Interviewer: What chemical problem does this site pose? The target is the primase alpha helix C-terminal domain-containing protein from Enterobacteriaceae, and the binder is a nanobody.

The target sequence is: NCHLFEMTRKWAYRAIRQGWPAFSQWLEAVIQRVEMYNASLPGPLSLAECRAIGKSIAKYTHRNFTPETFAQYVADTHTPEIQA

The starting binder is: QVQLQESGGGLVQAGGSLRLSCAASGGTGSLKVMAWFRQAPGKAREFAAGIILDNGRTDYEDSVKGRFTISRDNAKNTMYLQMNSLKPEDTAVYYCAADMVALLRGSLRYVFLEYWGKGTQVTVSS

Modelled complex:
Amino acid sequence: NCHLFEMTRKWAYRAIRQGWPAFSQWLEAVIQRVEMYNASLPGPLSLAECRAIGKSIAKYTHRNFTPETFAQYVADTHTPEIQA
Amino acid sequence: QVQLQESGGGLVQAGGSLRLSCAASGGTGSLKVMAWFRQAPGKAREFAAGIILDNGRTDYEDSVKGRFTISRDNAKNTMYLQMNSLKPEDTAVYYCAADMVALLRGSLRYVFLEYWGKGTQVTVSS
């Protein structure tokens, strides 16, 4: 449970920088990532637990990364989302 | 960590062909997925082609199906995109991407993969 949350959160901090999706797209993407990690676990959590974890991470990351903040961060780190 | 380097981009006339390469290095034996995405100026990045490394299953964006072919060389840790019958609409920066996590249901179109190259420009003139 903690491992699933931590793996997804670390990925989400990097992944949100690769585009600025609408919240609905971002929520779906984060939930899918949780499910992808969950499928690799020896004792997978339920879909409901995966959605809860994904919702929590998606809400936090989307609220704390704005399009302006994300665009500035991408420009500073030379990512593939933006041509310098 | 995994590093991806694209090559093979360039300028080509409509109807022409290019072959893109993506060389993977740094712990690549754990990769489960490799894919090509593209981003035209002022547009969102979009999936072009992908391959699941365990079973060789591929998928293609509808607009490139039949013209683009994704393949890999396991011995060299290299993925290729053969692009034929190129159109001006194919003009974009092409990115190689990869992930160590198995994809779920149609998720080859999942745009938030973990590892990305710097991109290679493909320009198709009319």
């Amino acid at each position: 449970n903690c491992h699933l949350f931590e793996m997804t959160r670390k990925w989400a901090y990097r992944a949100i920088r690769q585009g600025w999706p609408a919240f609905s797209q971002w929520l779906e993407a984060v939930i899918q990532r949780v499910e992808m990690y969950n499928a690799s676990l020896p004792g997978p959590l339920s879909l409901a637990e995966c959605r809860a974890i994904g919702k929590s991470i998606a809400k936090y990351t989307h609220r704390n990364f704005t399009p302006e903040t994300f665009a500035q961060y991408v420009a500073d780190t030379h990512t593939p989302e933006i041509q310098a | 960590q995994v590093q991806l380097q694209e090559s093979g981009g360039g300028l080509v006339q409509a109807g022409g062909s290019l072959r893109l390469s993506c060389a993977a290095s740094g712990g690549t034996g754990s990769l489960k997925v490799m894919a090509w995405f593209r981003q035209a100026p002022g547009k969102a990045r979009e999936f072009a082609a992908g391959i699941i490394l365990d079973n060789g299953r591929t998928d293609y964006e509808d607009s490139v199906k039949g013209r683009f072919t994704i393949s890999r060389d396991n011995a060299k840790n290299t993925m290729y995109l053969q692009m034929n019958s190129l159109k001006p609409e194919d003009t974009a920066v092409y990115y190689c991407a990869a992930d160590m996590v198995a994809l779920l249901r149609g998720s080859l179109r999942y745009v938030f993969l973990e590892y990305w190259g710097k991109g290679t420009q493909v320009t198709v003139s009319s």

Designer: The surface is mostly helical, with aromatic and aliphatic side chains lying among charged and polar ones. A binder has to cover the greasy parts without leaving buried polar groups unpaired. Every structure and outcome here is a model's prediction rather than a laboratory measurement. Numbering runs sequentially along each chain, not by an antibody scheme. Each variant is compared with the template, the best design so far.

Interviewer: The first variant changes the binder's CDR3 loop: L to P at position 103, V to K at position 111 and F to W at position 112. The starting design has no reliable pose, so the old residues have no known contacts. Could these edits boost binding?

Designer: Yes, they are predicted to, and this becomes the template. W112 lies against target W11, A15, P21, W26 and A29, and its backbone hydrogen-bonds to target W11 and R33. P103 grazes target M36, while K111 finds no steady partner. The broad indole ring plausibly suits that hydrophobic patch, though the three edits share the credit.

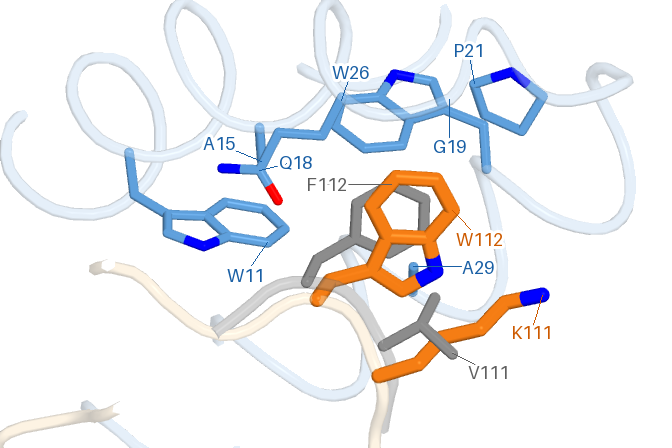
F to W at position 112 and V to K at position 111 near target W11, A15, P21, W26 and A29, with old side chains gray, new ones orange and target residues blue. Each close-up shows one of several predicted models, with close polar atoms joined by dashes; the text follows the consensus of the predictions, so the two can differ.

Interviewer: Next is Y to L at position 110. The tyrosine hydrogen-bonds to the backbone of target A29 and packs against A29, Q32, R33 and M36. Does this variant lose affinity?

Designer: Yes, affinity is predicted to fall, and no dependable pose emerges. Leucine has neither the ring nor the hydroxyl, which this template probably relies on.

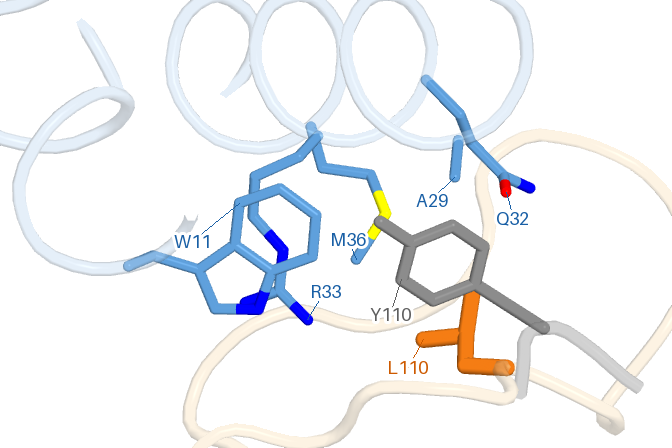
Y to L at position 110, with target W11, A29, Q32, R33 and M36.

Interviewer: Take P to M at position 103 with W to S at position 112. The proline skims target M36, and the tryptophan covers the patch around target W11 and W26. Would these strengthen the grip?

Designer: No, the modelled grip weakens greatly and the pose becomes uncertain. I suspect tiny serine leaves the patch uncovered, but the methionine may contribute too.

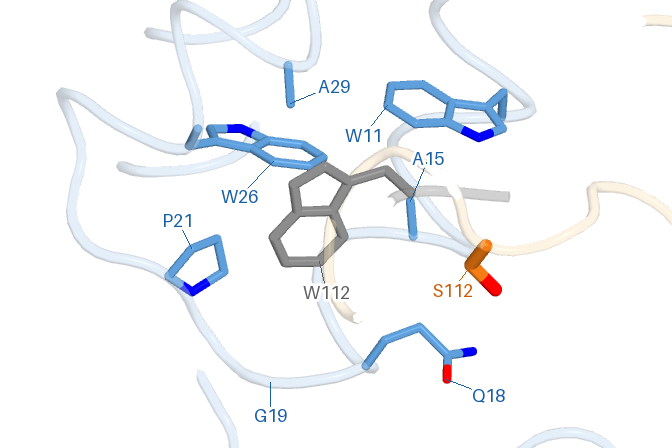
W to S at position 112, with target W11, A15, P21, W26 and A29.

Interviewer: Now V to W at position 101, Y to F at position 110 and W to Q at position 112. The valine rests on target M36 and Y37, the tyrosine bonds to target A29, and the tryptophan fills its patch. Should this count as a gain of binding?

Designer: No, it is predicted to lose heavily, with no convincing pose. It adds bulk, removes a hydroxyl and makes a hydrophobic contact polar, and any of these could be responsible.

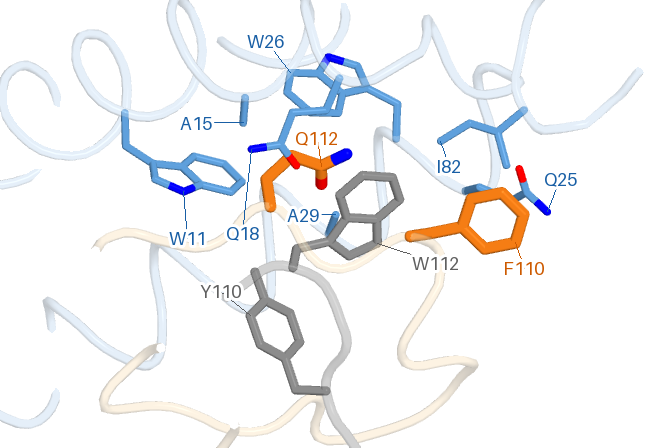
W to Q at position 112 and Y to F at position 110, near target W11, A15, W26 and A29.

Interviewer: What about L to G at position 104, where the leucine leans on target E35 and M36? Is that a stronger binder?

Designer: No, it is expected to bind about as well, so the template stays. Glycine makes no lasting contact, which suggests the leucine's packing is worth little.

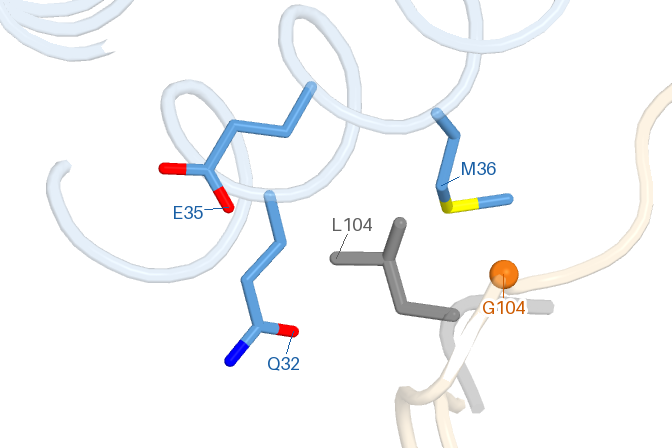
L to G at position 104, with target Q32, E35 and M36.

Interviewer: Then V to L at position 101, where the valine sits against target M36 and Y37. Does that improve complementarity?

Designer: Yes, predicted binding improves, and the edit is carried forward. L101 keeps both contacts and touches target R33, while binder E114 gains a salt bridge to R33. The slightly longer side chain may seat the loop better against this helix.

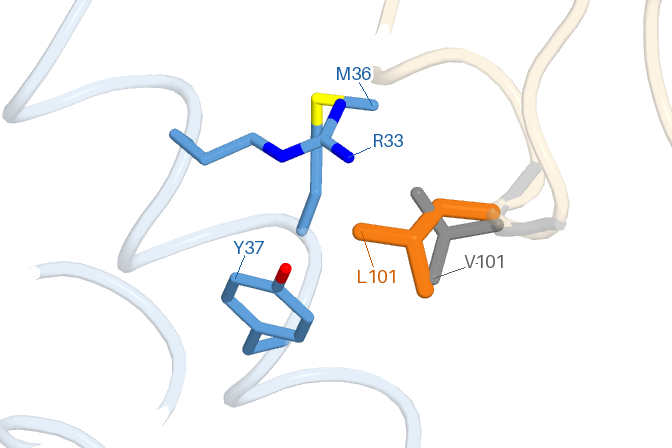
V to L at position 101, with target R33, M36 and Y37.

Interviewer: Consider L to W at position 113. The leucine only brushes target W11. Could tryptophan boost binding?

Designer: No, it is predicted to reduce binding sharply. W113 finds no steady contact and the pose shifts. Binder Y110 loses its hydrogen bond to target A29 and its packing on A29 and R33. The bulky ring seems to unsettle the loop around it.

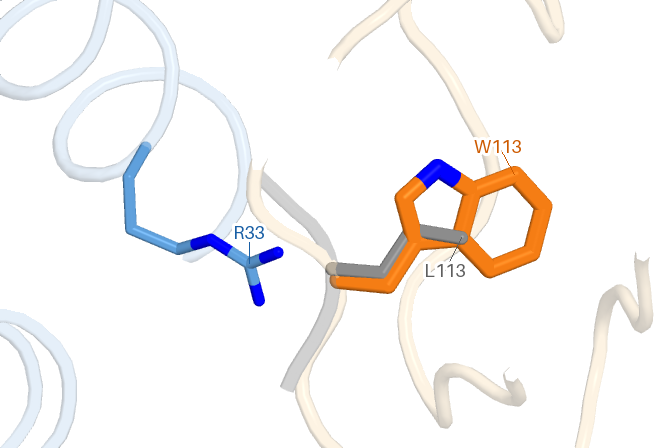
L to W at position 113, with target R33.

Interviewer: Next come L to V at position 101 and Y to F at position 110. The leucine touches target R33, M36 and Y37, and the tyrosine lies along target A29, Q32, R33 and M36. Is affinity lost?

Designer: Yes, the predicted loss is large. V101 keeps all three contacts, so reaching R33 does not require leucine, but F110 has no stable contact at all. That points toward position 110, although the edits are not separated here.

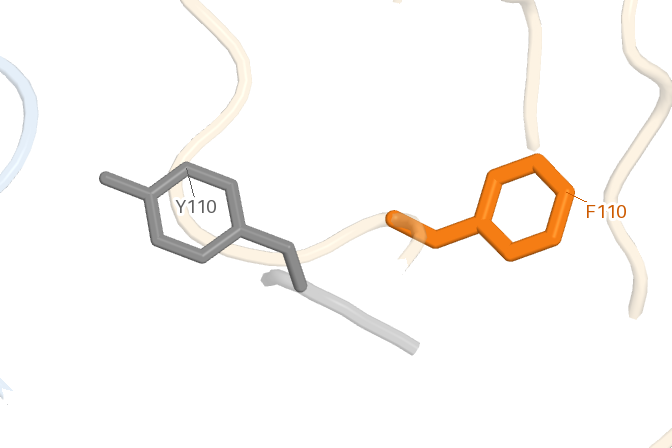
Y to F at position 110, with the old binder laid onto the new pose and no target residue close enough to draw.

Interviewer: And Y to F at position 110 alone, removing only the hydroxyl that bonds to target A29? Would that tighten the grip?

Designer: No, the computed grip is much weaker. F110 packs on target W11, A29 and Q32, but the hydrogen bond and the R33 and M36 contacts are gone. In this template the hydroxyl appears to hold the ring in place.

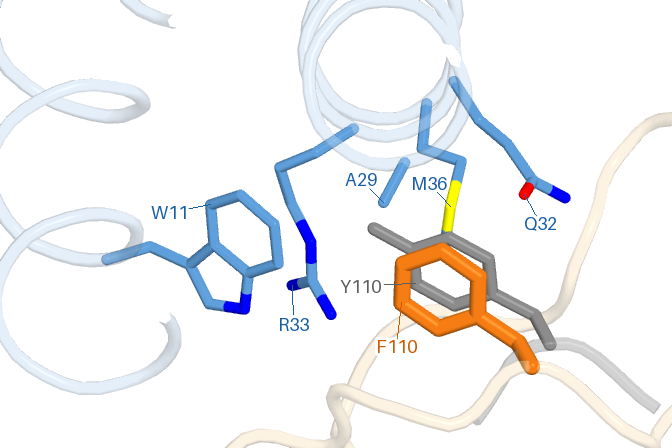
Y to F at position 110, with target W11, A29, Q32, R33 and M36.

Interviewer: Now L to I at position 101 with Y to I at position 110. Both old residues contact target R33 and M36. Is this a gain-of-binding variant?

Designer: No, a large loss is predicted, and the pose is unresolved. Losing the tyrosine's hydrogen bond may be enough, though two stiff, beta-branched side chains could also fit poorly.

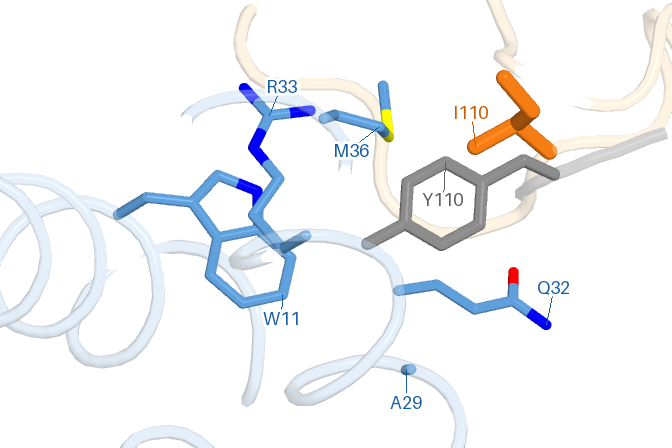
Y to I at position 110, with the variant laid onto the earlier design's pose beside target W11, A29, Q32, R33 and M36.

Interviewer: What of L to S at position 113, replacing the leucine that grazes target W11? Is it a stronger binder?

Designer: No, it is modelled as weaker. S113 makes only glancing contacts with target W11, Q18 and R33, which do not explain the drop. Since both a larger and a smaller residue do worse, this position may matter through loop shape.

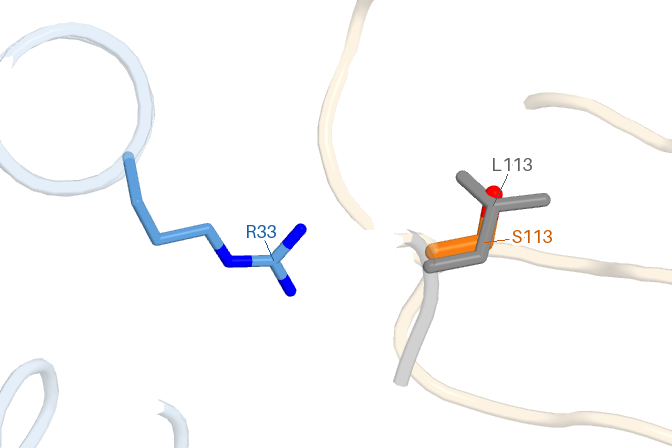
L to S at position 113, with target R33.

Interviewer: Then D to Y at position 99. The aspartate forms a salt bridge with target R33. Does tyrosine improve the fit?

Designer: No, predicted binding worsens greatly. Y99 packs on target M36, but a neutral ring cannot replace the charge pair. The arginine probably needs an acidic partner here.

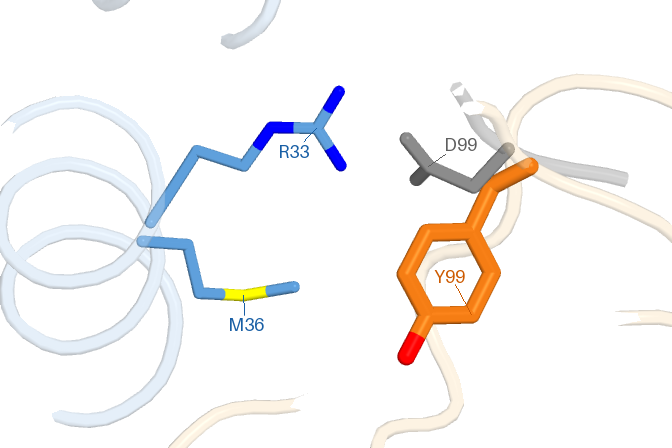
D to Y at position 99, with target R33 and M36.

Interviewer: Take L to F at position 104 with Y to L at position 110. The leucine now lies on target Q32, E35 and M36, and the tyrosine has its bond to target A29. Could the pair boost binding?

Designer: No, computed binding falls a long way, and no pose is trustworthy. That echoes the earlier leucine at 110, and the phenylalanine evidently does not compensate.

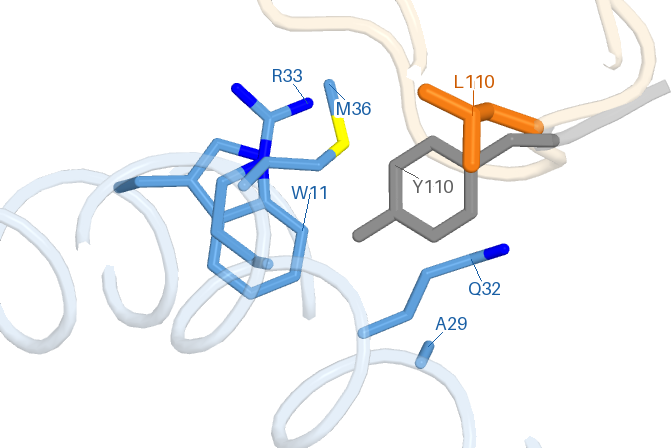
Y to L at position 110, with target W11, A29, Q32, R33 and M36.

Interviewer: Next is Y to A at position 110, trimming the side chain that spans target A29, Q32, R33 and M36. Does it lose affinity?

Designer: Yes, the expected loss is severe, again without a settled pose. A methyl group presumably supplies too little packing, and it cannot make the hydrogen bond.

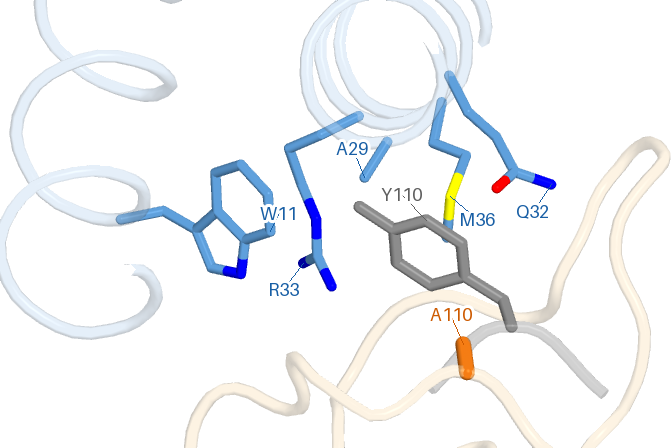
Y to A at position 110, with target W11, A29, Q32, R33 and M36.

Interviewer: Now Y to L at position 110 with L to P at position 113. The tyrosine bonds to target A29 and packs along that helix, and the leucine brushes target W11. Would these strengthen the grip?

Designer: Yes, the predicted grip is far stronger, and this becomes the template. L110 packs only on target M36, and P113 just touches target R33. The gains are elsewhere: binder R45 and R109 make backbone hydrogen bonds to target Q25 and Q32 respectively, and binder K111 packs on target E28. Meanwhile binder L101 leaves target R33, L104 leaves target Q32, and W112 loses its backbone bond to target W11.

Proline restricts the backbone, so it may favor a loop arrangement that no longer needs the tyrosine. Leucine at 110 does poorly without it, but the proline never appears alone, so the gain belongs to the pair.

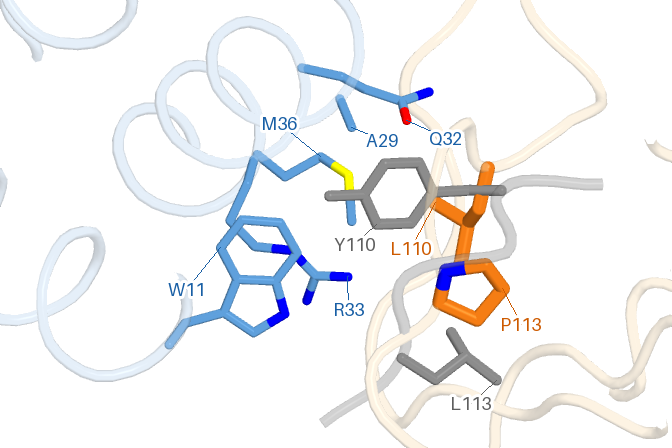
Y to L at position 110 and L to P at position 113, with target W11, A29, Q32, R33 and M36.

Interviewer: Consider A to V at position 102 and G to R at position 106. The alanine skims target M36, and the glycine has no steady contact. Do they count as a gain?

Designer: No, the prediction is neutral, and the template stays. V102 still only skims target M36 and R106 finds no partner, so both probably lie outside the working interface.

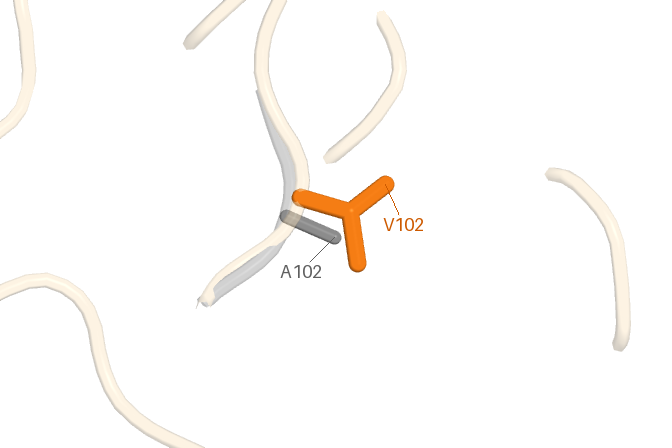
A to V at position 102, with no target residue close enough to draw.

Interviewer: Then D to W at position 99, W to L at position 112 and E to F at position 114. The aspartate pairs with target R33. The tryptophan's patch now includes target G19 and Q25, and it hydrogen-bonds to the backbone of target A15. The glutamate packs on target W11 and pairs with R14. Is this a stronger binder?

Designer: No, it is predicted to be far weaker, with no credible pose. Two salt bridges and the indole go at once. Added hydrophobicity apparently cannot replace them, though the blame cannot be divided.

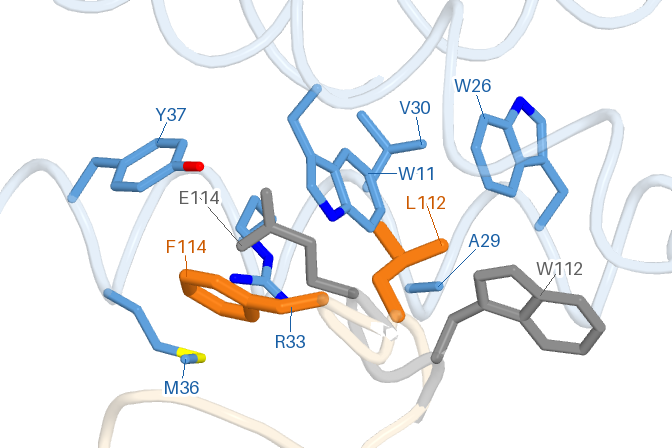
W to L at position 112 and E to F at position 114, with the variant laid onto the earlier design's pose near target W11, W26, A29 and R33.

Interviewer: Next are L to Y at position 101, R to L at position 109 and K to S at position 111. The leucine rests on target M36 and Y37. Both basic residues make backbone hydrogen bonds to target Q32, and the lysine also packs on E28, A29 and Q32 and forms a salt bridge with E28. Does complementarity improve?

Designer: No, modelled binding worsens. Y101 keeps the leucine's contacts, but L109 has no steady contact and S111 merely grazes target Q32. The lost salt bridge and hydrogen bonds are the likeliest cause, though no edit is isolated.

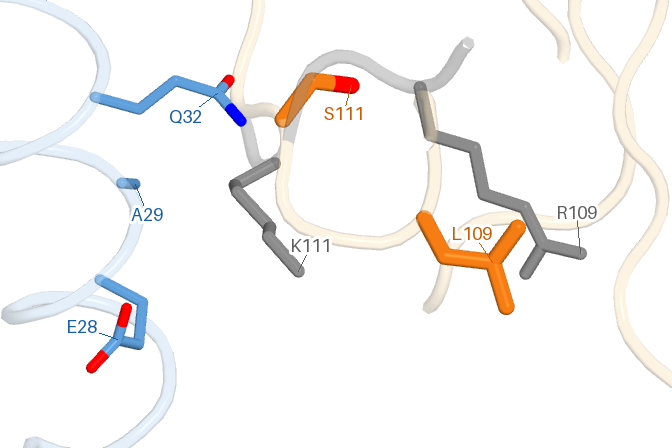
K to S at position 111 and R to L at position 109, with target E28, A29 and Q32.

Interviewer: Take A to V at position 102, L to D at position 104 and S to N at position 107. The alanine grazes target M36, the leucine lies on target E35 and M36, and the serine brushes target Q32. Could these boost binding?

Designer: No, binding is expected to stay level, so they are not kept. V102 and N107 retain the same faint contacts, while D104 makes no steady one. As with glycine, the packing at 104 looks dispensable.

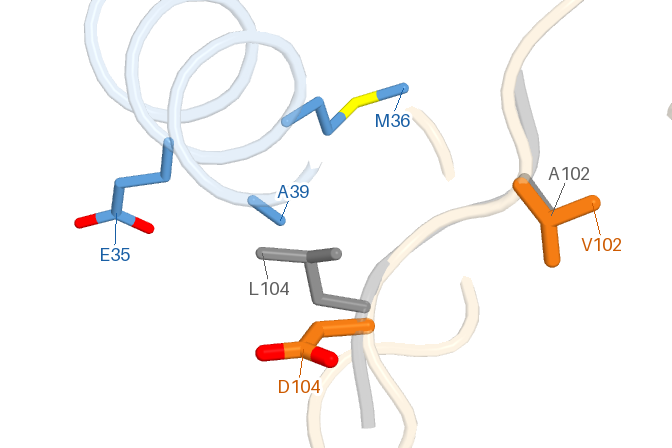
L to D at position 104 and A to V at position 102, with target E35, M36 and A39.

Interviewer: Which design is best overall?

Designer: The template carrying L101, P103, L110, K111, W112 and P113. It has a confident modelled interface and is predicted to bind far better than the start.

Its sequence is: QVQLQESGGGLVQAGGSLRLSCAASGGTGSLKVMAWFRQAPGKAREFAAGIILDNGRTDYEDSVKGRFTISRDNAKNTMYLQMNSLKPEDTAVYYCAADMLAPLRGSLRLKWPEYWGKGTQVTVSS

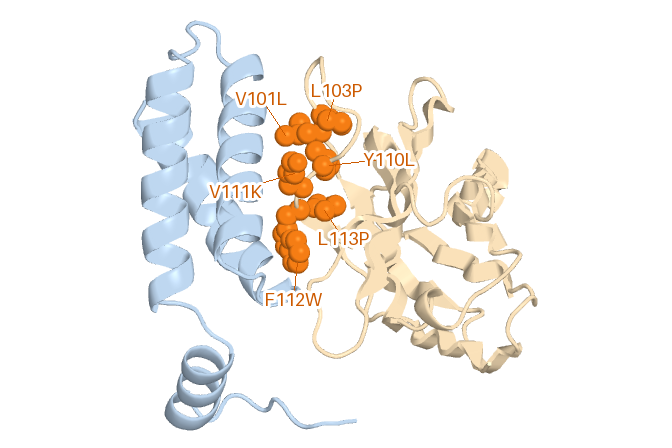
The whole final complex, with the target pale blue, the binder pale orange and side chains that differ from the start as orange spheres.

Interviewer: So what does this target want from a binder?

Designer: The predictions favor a CDR3 that combines a large aromatic anchor with matched charges. Tryptophan at 112 covers the patch around target W11, A15, P21, W26 and A29. Acidic residues at 99 and 114 meet target R33 and R14, and lysine at 111 meets target E28. Leucine at 101 suits target M36 and Y37. Binder R109 and K111 add backbone bonds to target Q32, while framework R45 and W116 reach target Q18.

Positions 110 and 113 are best chosen together. Beside leucine at 113, the models prefer tyrosine at 110, but leucine at 110 with proline at 113 does better still. Positions 102, 104, 106 and 107 appear tolerant, with little to gain. The predictions argue against shrinking the tryptophan at 112, trading the salt bridges for uncharged side chains, or putting tryptophan or serine at 113.